Student: How does a minibinder grip a site on the head-tail adaptor where small hydrophobic side chains lie among acidic and basic ones, along strands and loops?

The target is: MSGGLAGTLRERVTVLRQGAERDALGGAAGDWVEVARVWAAPRPERSVASKDGAVRGALRWTVALRPCPVAVGDRLARGDGLLAVTAVERDPATPDRILVHAEEVA

The starting binder is: PPYAELSEREKVEVFLARLREYLLEHGASEAEAEAAIEGIRVEIRDGVIIATVYRRGRGREIETAFDGLDDAEMLRAANLLAEIYVRRLRE

Computed backbone of the complex, before any changes:
């Protein structure tokens, strides 16, 4: 059993998922509930140019997590705020962690 | 028709078309974009778009949200997928 990854995942994050309820306009209206709490290594990305060359205002993050049922649309709660999950990478060569792309929630 | 009303096959085709467009906009030739599209499998699994990027026979899976996307959400998801794909090719 490989050891050694626990030392690099130094921040505790909570994975939140919004319930499936919809409001009268079809928009998401459910409560946010905890689905996991895991060790993580969030890394902010500097800036992201759009295809038209403009710098986007939202700060993007790459977050390594211990394996957990995180999905696109979830939020990661950390001491400094919330990150909205936009993509999840799972690589069979590194099954002991997953890589999450996220954006700060304003 | 709105993206959310498309069939699963049509939704996959939209994502592949957007990936191709992204690659061309970021400097790929038409031949390079075609080759990249052939090196990726896009499928829908349990309502989620999964892109698998094959490198030396090993697939890295990239998951993005699929069901309920409006057109703007779809475009952002497709552009993010294309960006991740390009980063992994350069690695």
């Amino acid at each position: 059993m490989s050891g050694g990854l626990a030392g690099t995942l130094r921040e505790r994050v909570t994975v939140l998922r919004q319930g499936a309820e919809r409001d009268a306009l079809g928009g998401a209206a459910g409560d946010w509930v905890e689905v996991a709490r895991v060790w993580a290594a969030p890394r902010p990305e500097r800036s992201v140019a759009s295809k038209d060359g403009a710098v986007r205002g939202a700060l993007r993050w790459t977050v390594a997590l211990r394996p957990c049922p995180v999905a696109v649309g979830d939020r990661l709660a950390r001491g400094d705020g919330l990150l909205a999950v936009t993509a999840v990478e799972r690589d069979p060569a590194t099954p002991d962690r997953i890589l999450v792309h996220a954006e700060e929630v304003a | 028709p709105p993206y959310a009303e498309l069939s699963e096959r049509e939704k996959v085709e939209v994502f592949l078309a957007r990936l191709r467009e992204y690659l061309l906009e970021h400097g790929a030739s038409e031949a390079e974009a075609e080759a990249a599209i052939e090196g990726i499998r896009v499928e829908i699994r349990d309502g989620v778009i999964i892109a698998t990027v094959y490198r030396r026979g090993r697939g890295r899976e990239i998951e993005t949200a699929f069901d309920g996307l409006d057109d703007a959400e779809m475009l952002r998801a497709a552009n993010l997928l294309a960006e991740i794909y390009v980063r992994r090719l350069r690695e």

Tutor: It has to satisfy backbone, charges and nonpolar surface together. The binder's third strand forms backbone hydrogen bonds with target V88 and R90, while its third helix covers neighbouring side chains. All structures and binding changes here are computed, not measured.

Student: The first trial is G59P, where a third-strand glycine grazes target P92. Is this variant predicted to bind more tightly?

Tutor: No, predicted binding is essentially unchanged. Proline makes the same glancing contact. The starting design stays as the template, the best so far, on which each trial builds.

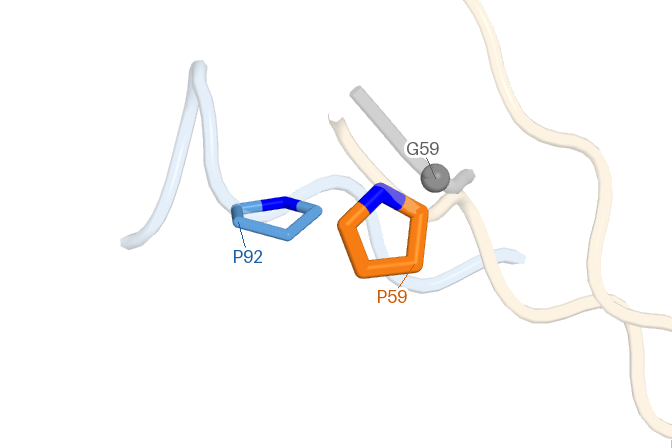
G59P beside target P92, with the old side chain gray, the new one orange and target residues blue. Here and below, any dashes link polar atoms that lie close in one sampled model; the text follows the consensus of the predictions, so the two can differ.

Student: H26, in the first helix, has no stable target contact; L80, in the third, rests on target T86 and A87. Would modelled binding be better or worse after H26V and L80Y?

Tutor: Far worse, the prediction suggests, and no reliable pose emerges. Tyrosine may be too bulky there, or valine may unsettle its helix.

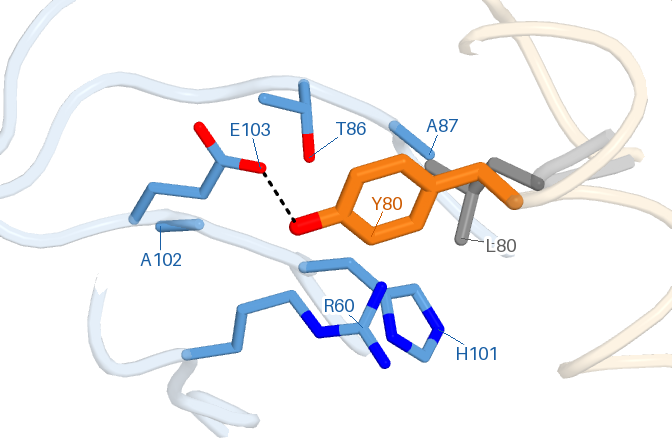
L80Y with target T86, A87 and H101 among the surrounding residues.

Student: On the third strand, E61 pairs with target R90's backbone. E63 pairs with target V88, touches target V72 and salt-bridges target R90. Is E61Y with E63N deleterious?

Tutor: Yes, severely so in the prediction, leaving the pose uncertain. Asparagine lacks the charge for that bridge, a plausible cost, though tyrosine could also contribute.

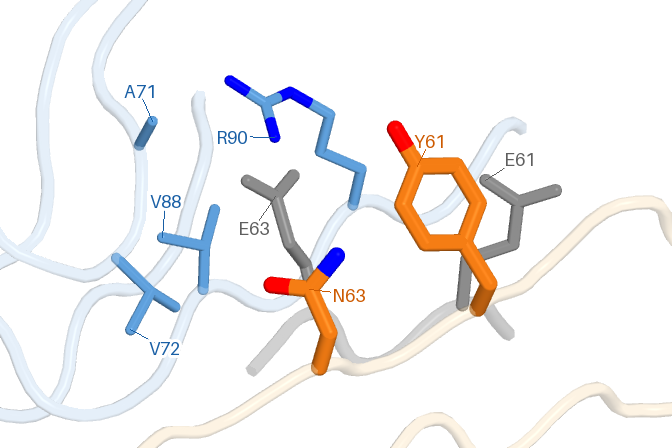
E61Y and E63N near target A71, V72, V88 and R90.

Student: Rate E38R with R60H. E38, in the second helix, lacks a steady target partner; binder R60, on the third strand, forms salt bridges with target E89 and D91.

Tutor: Beneficial, most likely, by the prediction, and both enter the template. H60 lies against both acids and hydrogen-bonds to target E89, while R38 gains no partner. Compact histidine may fit better than arginine, but the mutations' effects aren't separated.

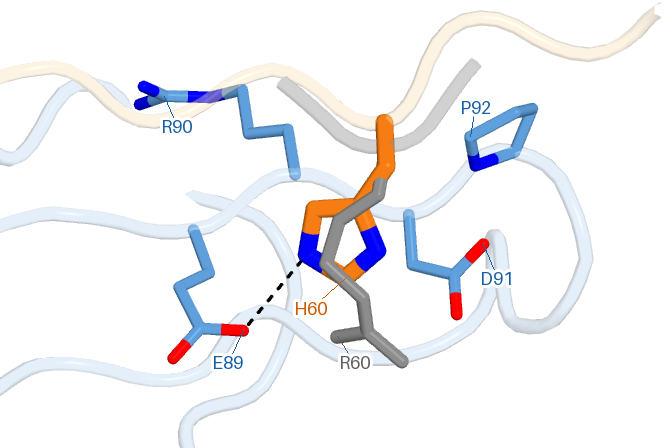
Binder R60H beside target E89, R90, D91 and P92.

Student: E8, in the first helix, makes no lasting target contact, and G59 brushes target R90 and P92. Is weaker binding predicted for E8P with G59P?

Tutor: No; better binding is predicted, and both are carried forward. Their contacts stay the same, but binder R88 gains a salt bridge to target D91. Since G59P alone is neutral on the earlier template, E8P or the combination may help, perhaps by stiffening the backbone.

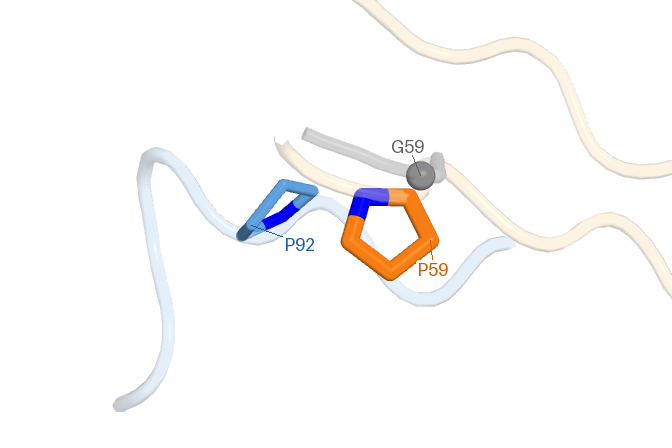
G59P next to target P92.

Student: E61 pairs with target R90, and its strand neighbour I62 leans on target E89. Would dropping E61D with I62K from consideration mean missing a better binder?

Tutor: No, drop it; predicted binding falls sharply, with no dependable pose. Lysine near an acid looks attractive, but isoleucine's packing may matter more. Aspartate also tends to suit strands poorly.

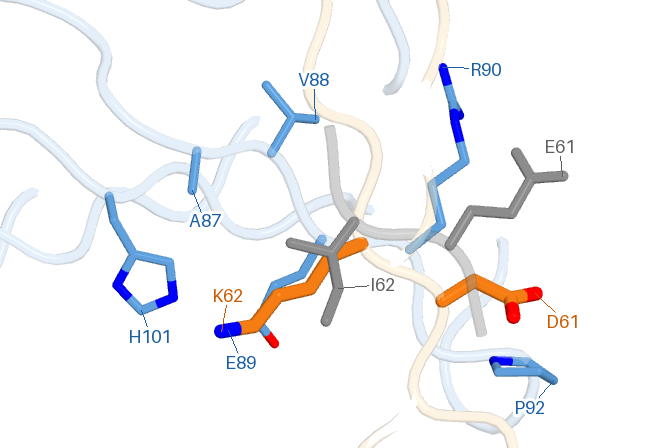
E61D and I62K near target V88, E89 and R90.

Student: R58, on the third strand, lies against target P92. Is R58E expected to bind more tightly than the template?

Tutor: No, computed binding hardly moves. Glutamate keeps that contact, suggesting that it doesn't depend on positive charge.

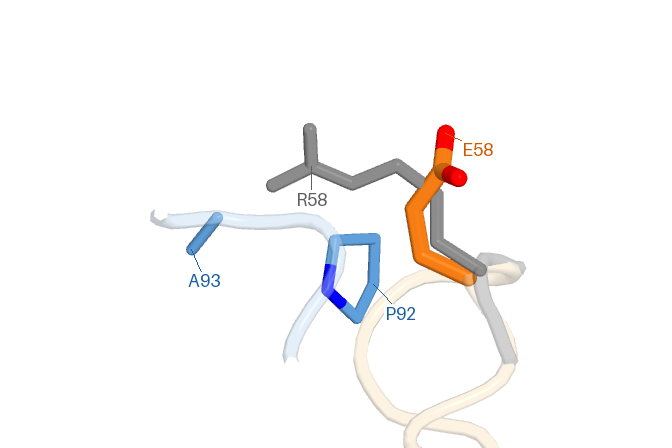
R58E beside target P92 and A93.

Student: In the third helix, L80 covers target T86 and A87, while R87 salt-bridges target E45 but sits near positive target R60. Better or worse after L80S and R87H?

Tutor: Much worse, apparently, with no trustworthy complex predicted. Histidine might ease the repulsion, but the pair probably sacrifices both a salt bridge and leucine's nonpolar cover.

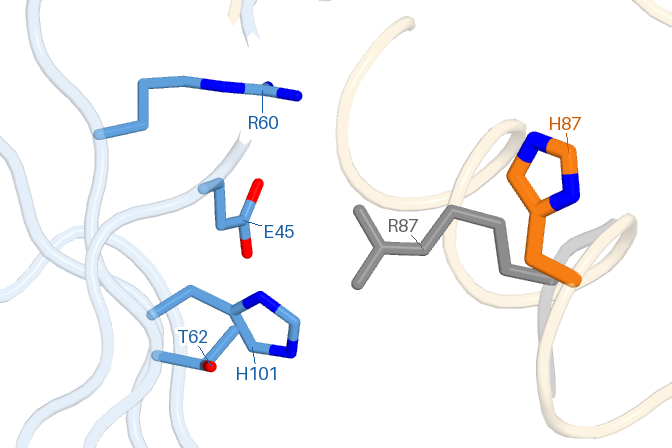
R87H, overlaid on the earlier design's pose, with target E45, R60, T62 and H101.

Student: A65, on the third strand, grazes target V72; E83, in the third helix, salt-bridges target R60. Is A65G with E83L deleterious?

Tutor: No, it is predicted to be neutral. Glycine still grazes target V72, and leucine only brushes target R60, so that bridge seems dispensable in this pairing.

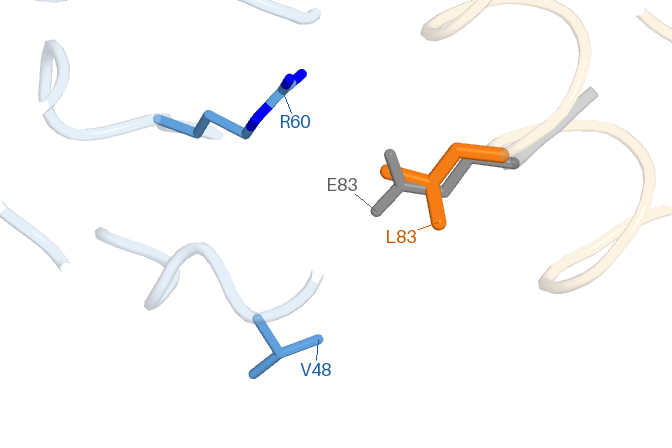
E83L near target V48 and R60.

Student: Rate R58L with H60R. R58 touches target P92; H60 hydrogen-bonds to target E89 and rests on target D91 and P92.

Tutor: Very harmful, most likely, going by the prediction. L58 scarcely reaches target P92, and the restored arginine salt-bridges target D91 but loses the bond to target E89. Either loss could matter; an added salt bridge guarantees nothing.

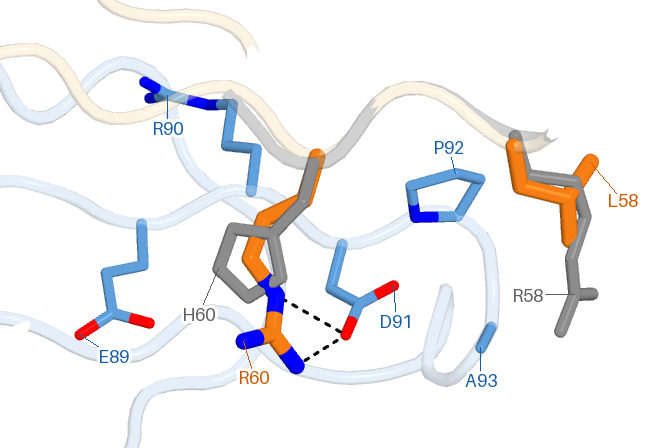
R58L and H60R near target E89, D91 and P92.

Student: With R58 against target P92 and I62 against target E89, is weaker binding expected from R58I with I62K?

Tutor: Yes, far weaker binding is predicted, and the pose is unresolved. Both trials containing I62K fare badly, which casts suspicion on lysine without isolating it.

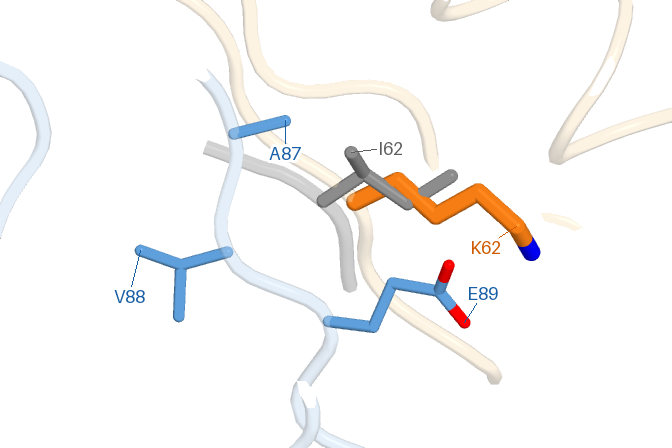
I62K beside target A87, V88 and E89.

Student: R58 contacts target P92, and A65 only skims target V72. If I skip R58K with A65M, do I miss a better binder?

Tutor: No, it is expected to bind about the same. Lysine preserves the contact and methionine settles against target V72, but that extra packing brings no evident gain.

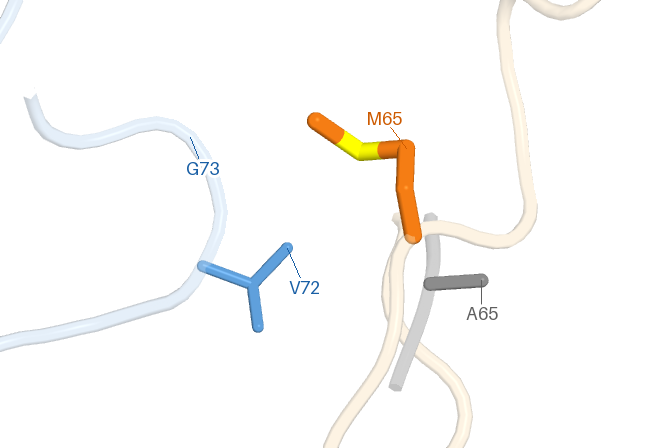
A65M near target V72 and G73.

Student: H60P replaces the histidine that bonds to target E89 and touches target D91 and P92. Is it predicted to bind more tightly?

Tutor: No; modelled binding is far weaker, with no convincing pose. Proline cannot supply that hydrogen bond and may distort the strand beside its paired stretch.

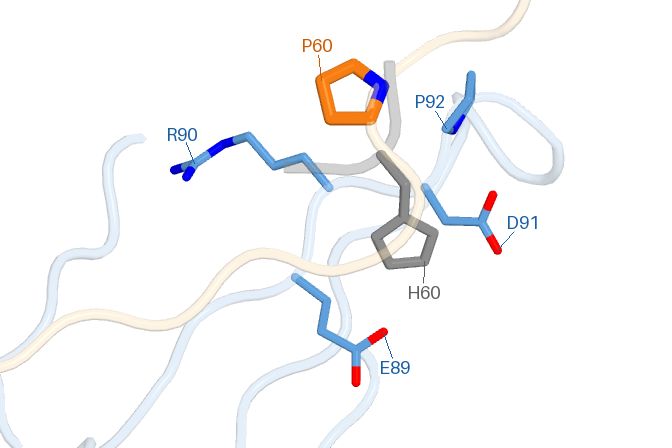
H60P, overlaid on the earlier design's pose, with target E89, R90, D91 and P92.

Student: I62 meets target E89, and E63 engages target V72, V88 and R90. Would computed binding be better or worse after I62F and E63F?

Tutor: Far worse, by the prediction, and the binder can't be placed reliably. Two aromatic rings may crowd the paired strands, and phenylalanine cannot salt-bridge target R90.

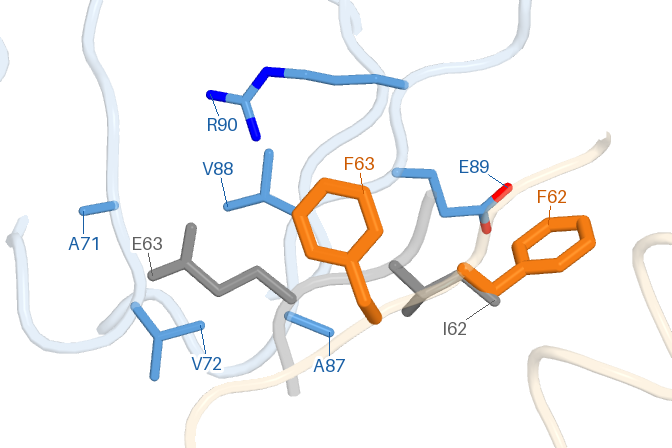
I62F and E63F, overlaid on the earlier design's pose, near target V72, V88, E89 and R90.

Student: I44, in the first strand, has no persistent target contact. Is I44P deleterious?

Tutor: No; it is predicted to be advantageous, and joins the template. Proline makes no steady contact either, so the contacts don't explain the gain. An effect on the binder's own fold is possible.

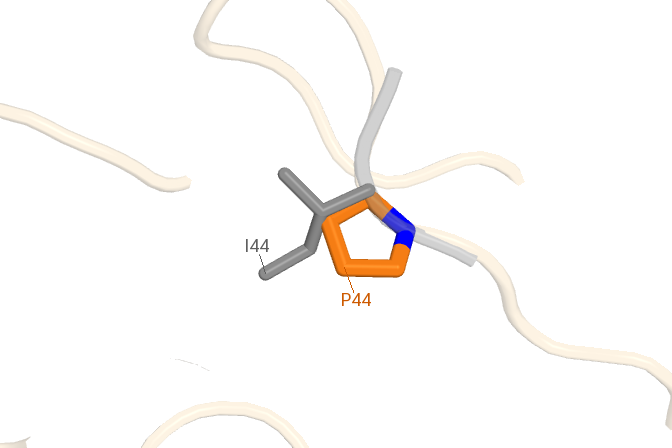
I44P, with no target residue close enough to draw.

Student: Rate R18A with D46E, in the first helix and a loop respectively. Neither original residue steadily touches the target.

Tutor: Neutral, most likely, as computed. The replacements don't engage it either, which may be why.

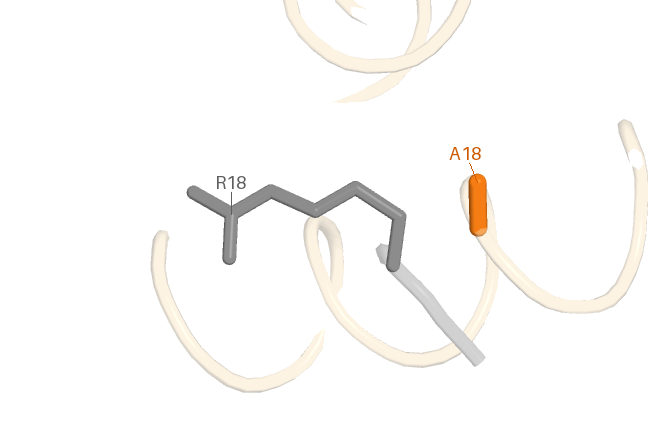
R18A, with no target residue near enough to show.

Student: I84, in the third helix, nestles against target E89 and H101. Is weaker binding predicted for I84W?

Tutor: Yes, much weaker binding is predicted. Tryptophan keeps target E89 but loses target H101. Binder L80 leaves target T86, H60 shifts its hydrogen bond from target E89 to D91, and binder R76 nears the like-charged target R60. Binder V48 gains contact with target V72, but the large ring seems to push the interface out of place.

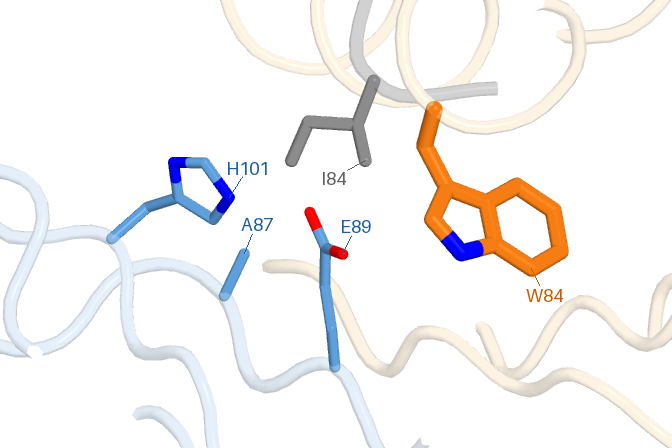
I84W beside target A87, E89 and H101.

Student: Which design is best overall?

Tutor: The template carrying E8P, E38R, I44P, G59P and R60H. It is predicted to bind far better than the start, with a confidently modelled interface.

Its sequence is: PPYAELSPREKVEVFLARLREYLLEHGASEAEAEAAIRGIRVEPRDGVIIATVYRRGRPHEIETAFDGLDDAEMLRAANLLAEIYVRRLRE

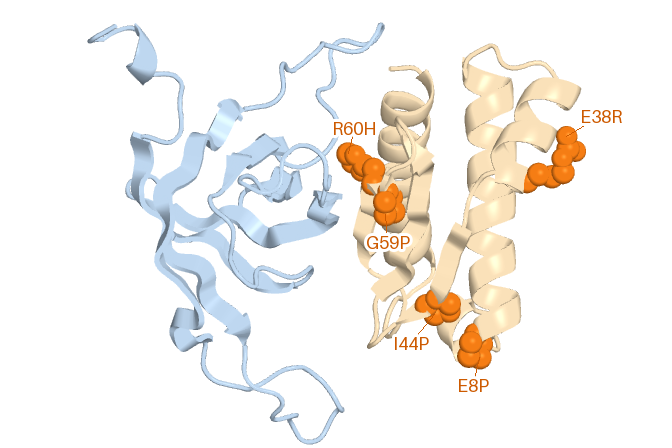
The final complex, with the target pale blue, the binder pale orange and side chains that differ from the start as orange spheres.

Student: What does this target want from a binder?

Tutor: The predictions favor a strand pairing with target R90 and V88 through binder positions 61 and 63. Along it, they favor histidine at 60 to hydrogen-bond with target E89, branched nonpolar isoleucine at 62, and glutamate at 63 to salt-bridge target R90. On the helix, they favor medium-sized aliphatic side chains: L80 over target T86 and A87, and I84 against target E89 and H101. Several of these preferences rest on paired mutations and remain tentative.

Binder positions 58, 65 and 83 tolerate some changes, and proline can help away from the interface, as at 44. The predictions argue most directly against proline at 60 and tryptophan at 84, and less directly against lysine or phenylalanine at 62, losing the acid at 63, and tyrosine or serine at 80.